# Nanobody variants against a transposase IS200-like protein

The target was a transposase IS200-like domain-containing protein from an Ignavibacteria bacterium.

Target sequence: MTTRKLQPNTNTFYFITFTCYEWISLFEITNLYNYIYECFDHLELQRIYNCGYVIMPNHLHMLVYMAHTERTINKIIGESKRFMAYEIVNRLKKLSRFDLLNVLGESVTQHERRRSTMYLDHRKTLKK

Starting nanobody, numbered sequentially along the chain: QVQLQESGGGLEQPGGSLRLSCATSGVNFDDFILGWYRQAPGKQRELVATFLGGTPASYADFVEGRFTISRDNAKNTVYLQMNGLRPEDTAVYYCHARPLRGRPSDGYDYWGQGTQVTVSS

All structures and binding outcomes here were computed, with no affinity measurements behind them.

## Variant 1

The starting nanobody, the first reference, received isoleucine in place of Thr55 and leucine in place of Arg101. Thr55 had grazed target Tyr86, while Arg101 had lain against target Tyr37 and held Asp41 through a salt bridge and a backbone hydrogen bond. Predicted binding went down sharply. No reliable complex emerged, plausibly because leucine cannot pair with an acid.

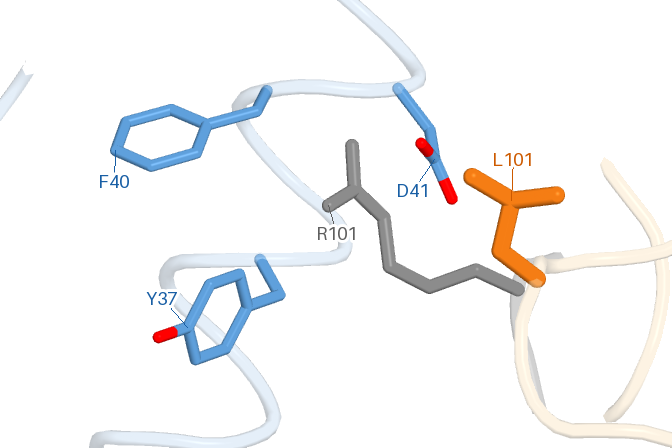
Leucine (orange) in place of Arg101 (gray), overlaid on the reference pose, with target Tyr37, Phe40 and Asp41 in blue. The close-ups each come from a single predicted structure, whose polar contacts are dashed; the text counts only contacts that most of the models share.

## Variant 2

Aspartate went in place of Ser58, which hydrogen-bonded to target Gln46, Arg71 and Glu79, and glutamate in place of Leu100, which rested on target Glu38 and Asp41. This sequence was predicted to bind far more loosely. Its placement was uncertain, but both new acids would have faced target acids, suggesting repulsion.

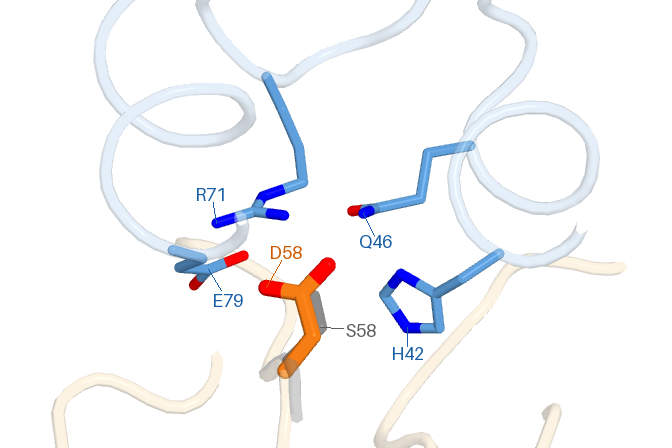
Aspartate in place of Ser58, overlaid on the reference pose, with target Gln46, Arg71 and Glu79.

## Variant 3

Tyrosine in place of Leu52 accompanied histidine in place of Leu100. Leu52, in CDR2, had nestled among target Tyr35, Glu38, Cys39, His42 and Phe83, and Leu100, in CDR3, against Glu38 and Asp41. Introducing the pair greatly lowered predicted binding. No dependable pose was found, though burying more polar groups may have been costly.

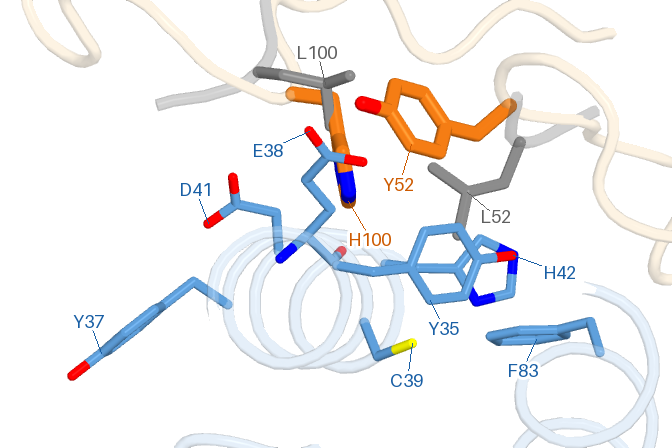
Tyrosine in place of Leu52 and histidine in place of Leu100, overlaid on the reference pose, with target Tyr35, Glu38, Asp41, His42 and Phe83.

## Variant 4

This variant had glutamine in place of Tyr59, which brushed target Arg71 and Glu79, and tryptophan in place of Arg98, which leaned on target Leu45. Association was expected to weaken severely. The complex could not be modelled convincingly; perhaps a bulky, neutral ring suited the acidic surroundings of Leu45 poorly.

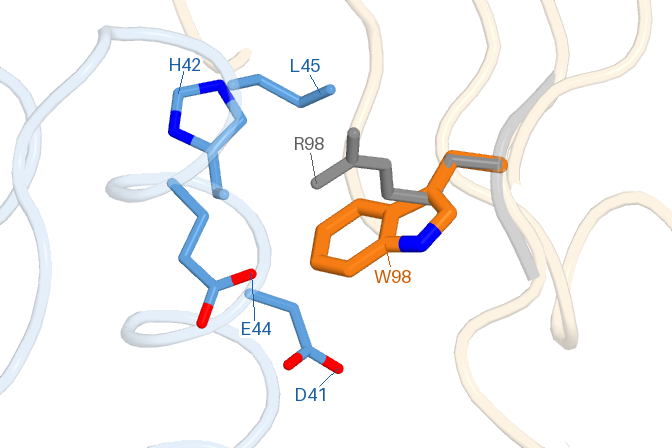
Tryptophan in place of Arg98, overlaid on the reference pose, with target Asp41, Glu44 and Leu45.

## Variant 5

Leucine was put in place of Ile33, the CDR1 residue touching target Asp41, His42 and Leu45, and arginine in place of the marginally engaged Tyr59. Predicted binding went down. Leu33 kept the same partners, and Arg59 met target Phe83 and formed a salt bridge with Glu79. However, it also approached target Arg82, and binder Ser58 lost its bond to target Arg71, which together may have outweighed the gain.

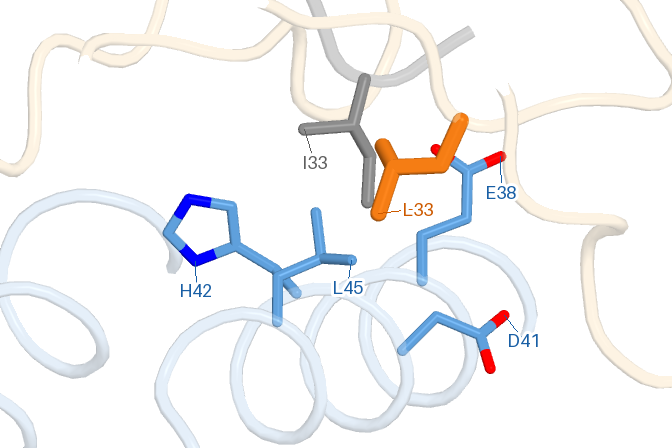
Leucine in place of Ile33, with target Asp41, His42 and Leu45.

## Variant 6

Methionine in place of Leu52 altered the contact around target His42 and Phe83, and asparagine in place of Arg101 removed a charge partner of target Asp41. The sequence bound much more loosely in the prediction. It had no trustworthy pose, and the missing salt bridge was again a likely contributor.

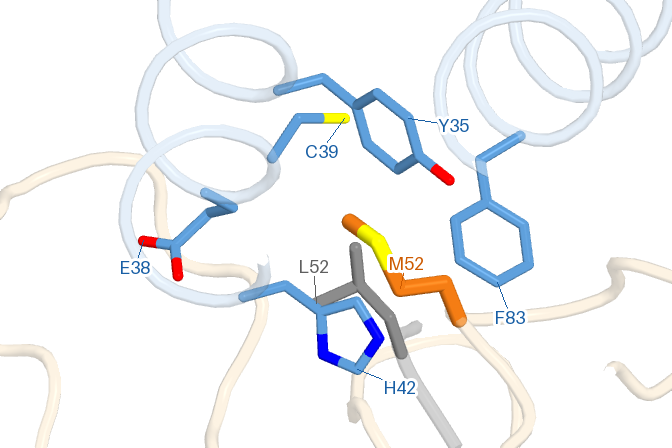
Methionine in place of Leu52, with target Tyr35, Glu38, Cys39, His42 and Phe83.

## Variant 7

Phenylalanine went in place of both His96, which scarcely reached target Leu45, and Leu100, beside target Glu38 and Asp41. These substitutions raised predicted binding, and the variant became the reference. Phe96 settled against Leu45, while Phe100 covered the same acids as before. The backbones of binder Phe51 and Leu52 gained hydrogen bonds to target His42 and Tyr35, respectively, although binder Thr50 lost its bond to His42. Fuller nonpolar packing probably helped, but neither ring was tested alone.

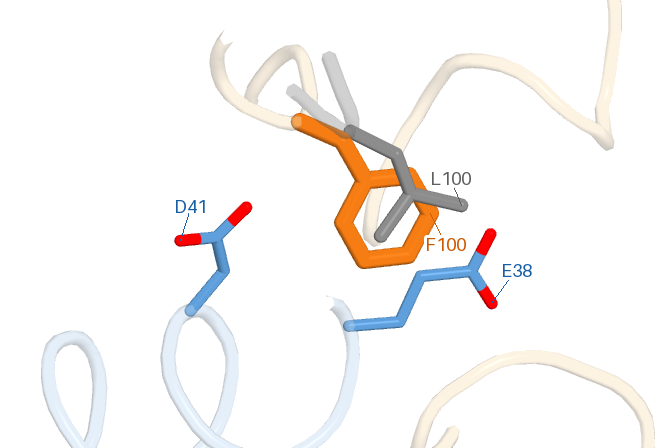
Phenylalanine in place of Leu100, with target Glu38 and Asp41.

## Variant 8

Next came tryptophan in place of Leu52, then contacting target Tyr35, Cys39, His42 and Phe83, and phenylalanine in place of Pro56, which sat on target Phe83. Association was expected to persist about unchanged, so the reference stayed. Trp52 added target Glu38 and a hydrogen bond to His42, and Phe56 spread over target Tyr35, Phe83, Tyr86 and Glu87. The contacts did not explain why this broader coverage brought no gain.

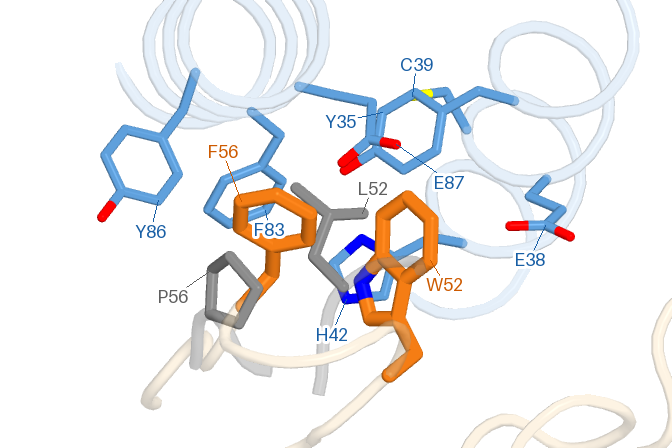
Tryptophan in place of Leu52 and phenylalanine in place of Pro56, with the reference overlaid on the new pose, near target Tyr35, His42, Phe83 and Tyr86.

## Variant 9

Tryptophan in place of Leu52 was now paired with isoleucine in place of Gly102, a CDR3 residue without a stable target partner. Predicted binding went up, and both were carried forward. Trp52 filled the same site, this time hydrogen-bonding to target Glu38, and Ile102 reached target Asn34 and Tyr37. Binder Thr55 also engaged target Tyr35 and Phe83. Extending the interface through Ile102 may have mattered, though its effect was not isolated.

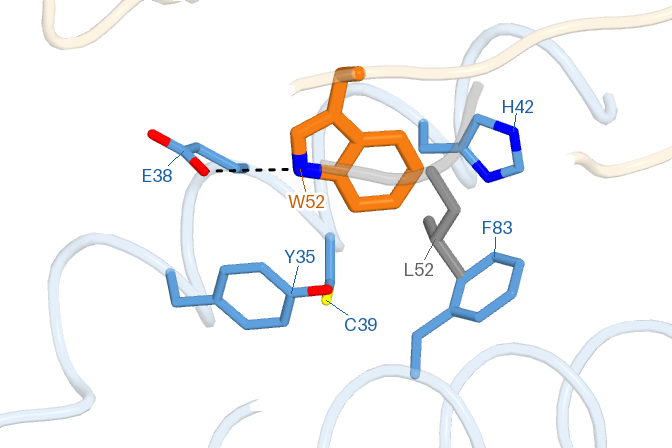
Tryptophan in place of Leu52, with the reference overlaid on the new pose, among target Tyr35, Glu38, Cys39, His42 and Phe83.

## Variant 10

Lysine went in place of Arg98, which touched target Leu45 and paired with Glu44, and arginine in place of Phe100, over target Glu38 and Asp41. This sequence was predicted to bind more loosely. Lys98 preserved the salt bridge and Arg100 made another with Glu38, but the aromatic packing disappeared, and binder Ile33 and Leu47 left target Leu45. An added charge pair apparently could not repay the disturbed packing.

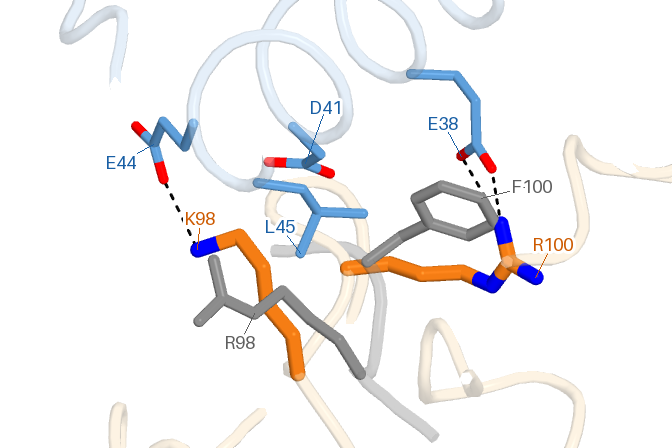
Lysine in place of Arg98 and arginine in place of Phe100, with target Glu38, Asp41, Glu44 and Leu45.

## Variant 11

Arginine in place of Thr55 came with phenylalanine in place of Pro56. Thr55 had contacted target Tyr35 and Phe83, and Pro56 target Phe83 and Tyr86. The pair left predicted binding essentially intact and was not kept. Arg55 formed a salt bridge with target Glu87 and Phe56 added Tyr35, while binder Arg98 lost its bridge to target Glu44. Gains and losses may have cancelled.

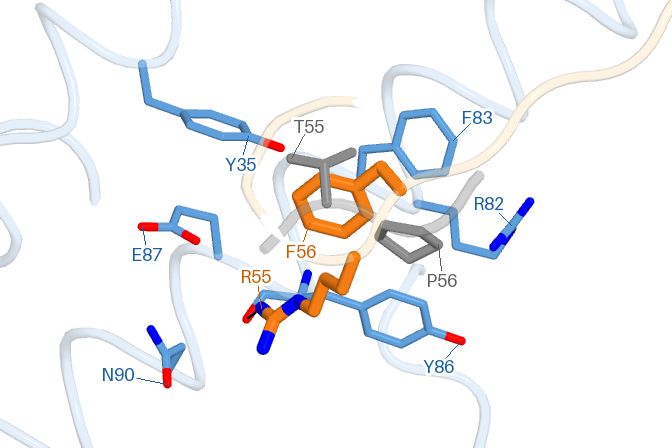
Arginine in place of Thr55 and phenylalanine in place of Pro56, with target Tyr35, Phe83, Tyr86 and Glu87.

## Variant 12

Phenylalanine in place of Pro56, against target Phe83 and Tyr86, was combined with leucine in place of Pro99, which made no lasting target contact. Association was expected to strengthen, and this became the reference. Phe56 kept both aromatic partners, Leu99 stayed off the target, and binder Thr55 lost its contacts. Binder Arg98 gained a salt bridge to target Asp41. Since Phe56 had accompanied no gain twice before, removing Pro99 may have helped by letting CDR3 adjust.

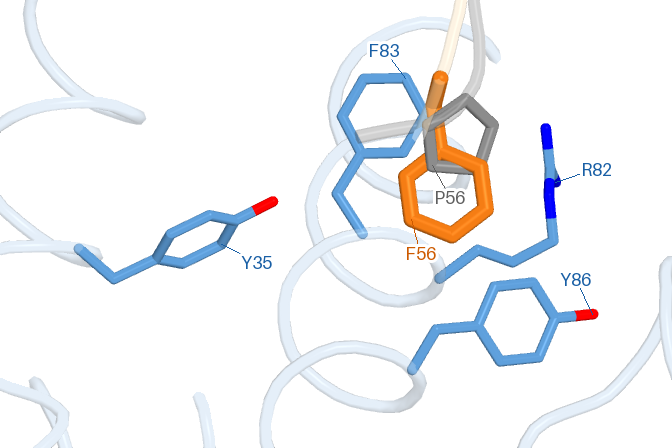
Phenylalanine in place of Pro56, with target Tyr35, Phe83 and Tyr86.

## Variant 13

Valine went in place of Ile33, against target Asp41, His42 and Leu45, and glutamine in place of Arg101, by then paired with both target Asp41 and Glu44. Predicted binding fell steeply. No credible pose remained, consistent with the other variants that neutralized position 101, although the shorter valine could also have contributed.

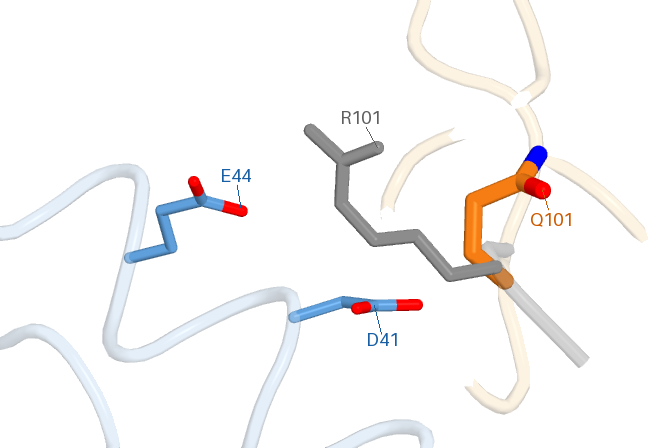
Glutamine in place of Arg101, with target Asp41 and Glu44.

## Variant 14

Glutamate in place of Arg98 and aspartate in place of Arg101 reversed both charges facing target Asp41 and Glu44. The sequence was predicted to bind far more loosely. The nanobody could not be reliably positioned, most likely because attraction to this acidic patch had become repulsion.

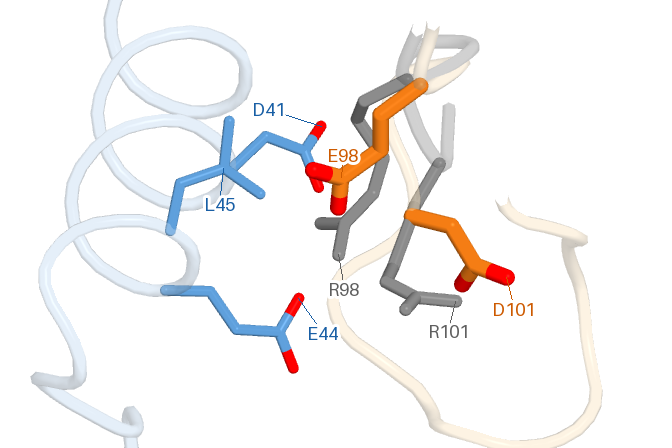
Glutamate in place of Arg98 and aspartate in place of Arg101, overlaid on the reference pose, with target Asp41, Glu44 and Leu45.

## Variant 15

Leucine returned in place of Trp52, which engaged target Tyr35, Glu38, His42 and Phe83, and in place of Phe100, on target Glu38 and Asp41. These reversions lowered predicted binding markedly. Leu100 kept its partners, but Leu52 lacked the Tyr35 contact and the Glu38 hydrogen bond, and binder Arg98 lost its bridge to target Asp41. The smaller side chains probably filled these sites less well.

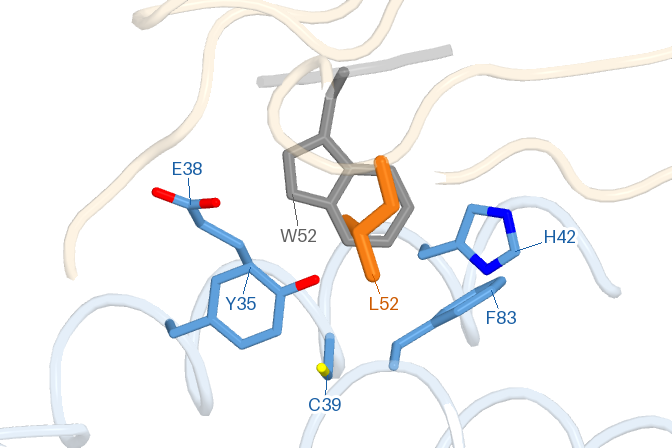
Leucine in place of Trp52, with target Tyr35, Glu38, Cys39, His42 and Phe83.

## Variant 16

Leucine in place of Trp52 was also tried with histidine in place of Phe96, which rested on target Leu45. Association was expected to weaken, though less than in variant 15. His96 still touched Leu45, but Leu52 reached only target His42 and Phe83, and binder Thr50 let go of His42. The shared reversion suggested that Trp52 was useful in this background.

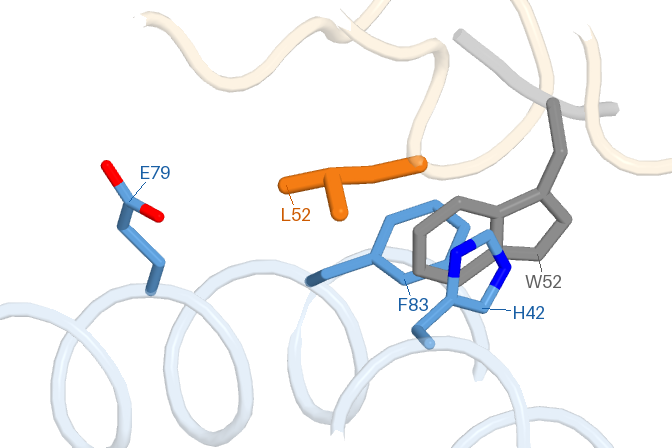
Leucine in place of Trp52, with the reference overlaid on the new pose, near target His42 and Phe83.

## Variant 17

Glycine went in place of Ile33, beside target Asp41, His42 and Leu45, and methionine in place of Phe56, on target Phe83 and Tyr86. Predicted binding dropped heavily, and no convincing complex formed. Glycine probably left a central cavity, although the lost ring might share the blame.

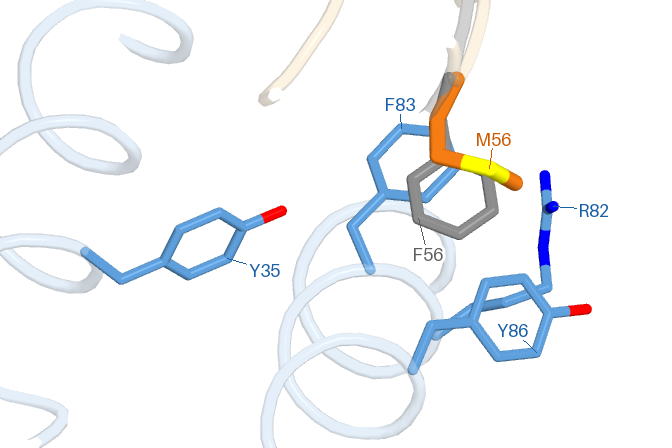
Methionine in place of Phe56, with target Tyr35, Phe83 and Tyr86.

## The resulting design

Variant 12 was the best overall, with a confidently modelled interface and far better predicted binding than the start. It carried Trp52, Phe56, Phe96, Leu99, Phe100 and Ile102.

Final sequence: QVQLQESGGGLEQPGGSLRLSCATSGVNFDDFILGWYRQAPGKQRELVATFWGGTFASYADFVEGRFTISRDNAKNTVYLQMNGLRPEDTAVYYCFARLFRIRPSDGYDYWGQGTQVTVSS

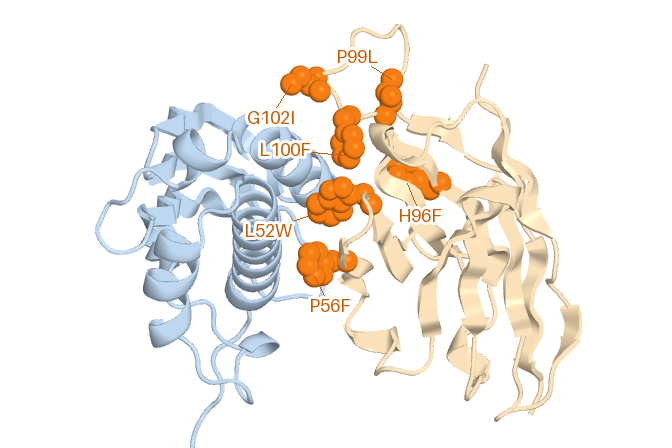
The final complex, with the target pale blue, the nanobody pale orange and side chains differing from the start as orange spheres.

The predictions favored a binder that combined positive charge with broad nonpolar packing on the target's helices. Binder Arg98 and Arg101 paired with target Asp41 and Glu44. Binder Trp52 and Phe56 covered the aromatic patch of target Tyr35, His42, Phe83 and Tyr86, while binder Ile33 and Phe96 packed against target Leu45. Position 100 did best with phenylalanine despite its acidic neighbors, and Ile102 extended the interface to target Asn34 and Tyr37. Polar support came from binder Thr50 to target His42, binder Ser58 to target Glu79, and framework Asp61 to target Arg71 and Lys75.

The predictions disfavored removing the charge at binder position 101, placing acids opposite target acids, shrinking Ile33 or Trp52, and trading packing for an extra salt bridge. Because every variant changed two residues, these preferences remained inferences about individual positions.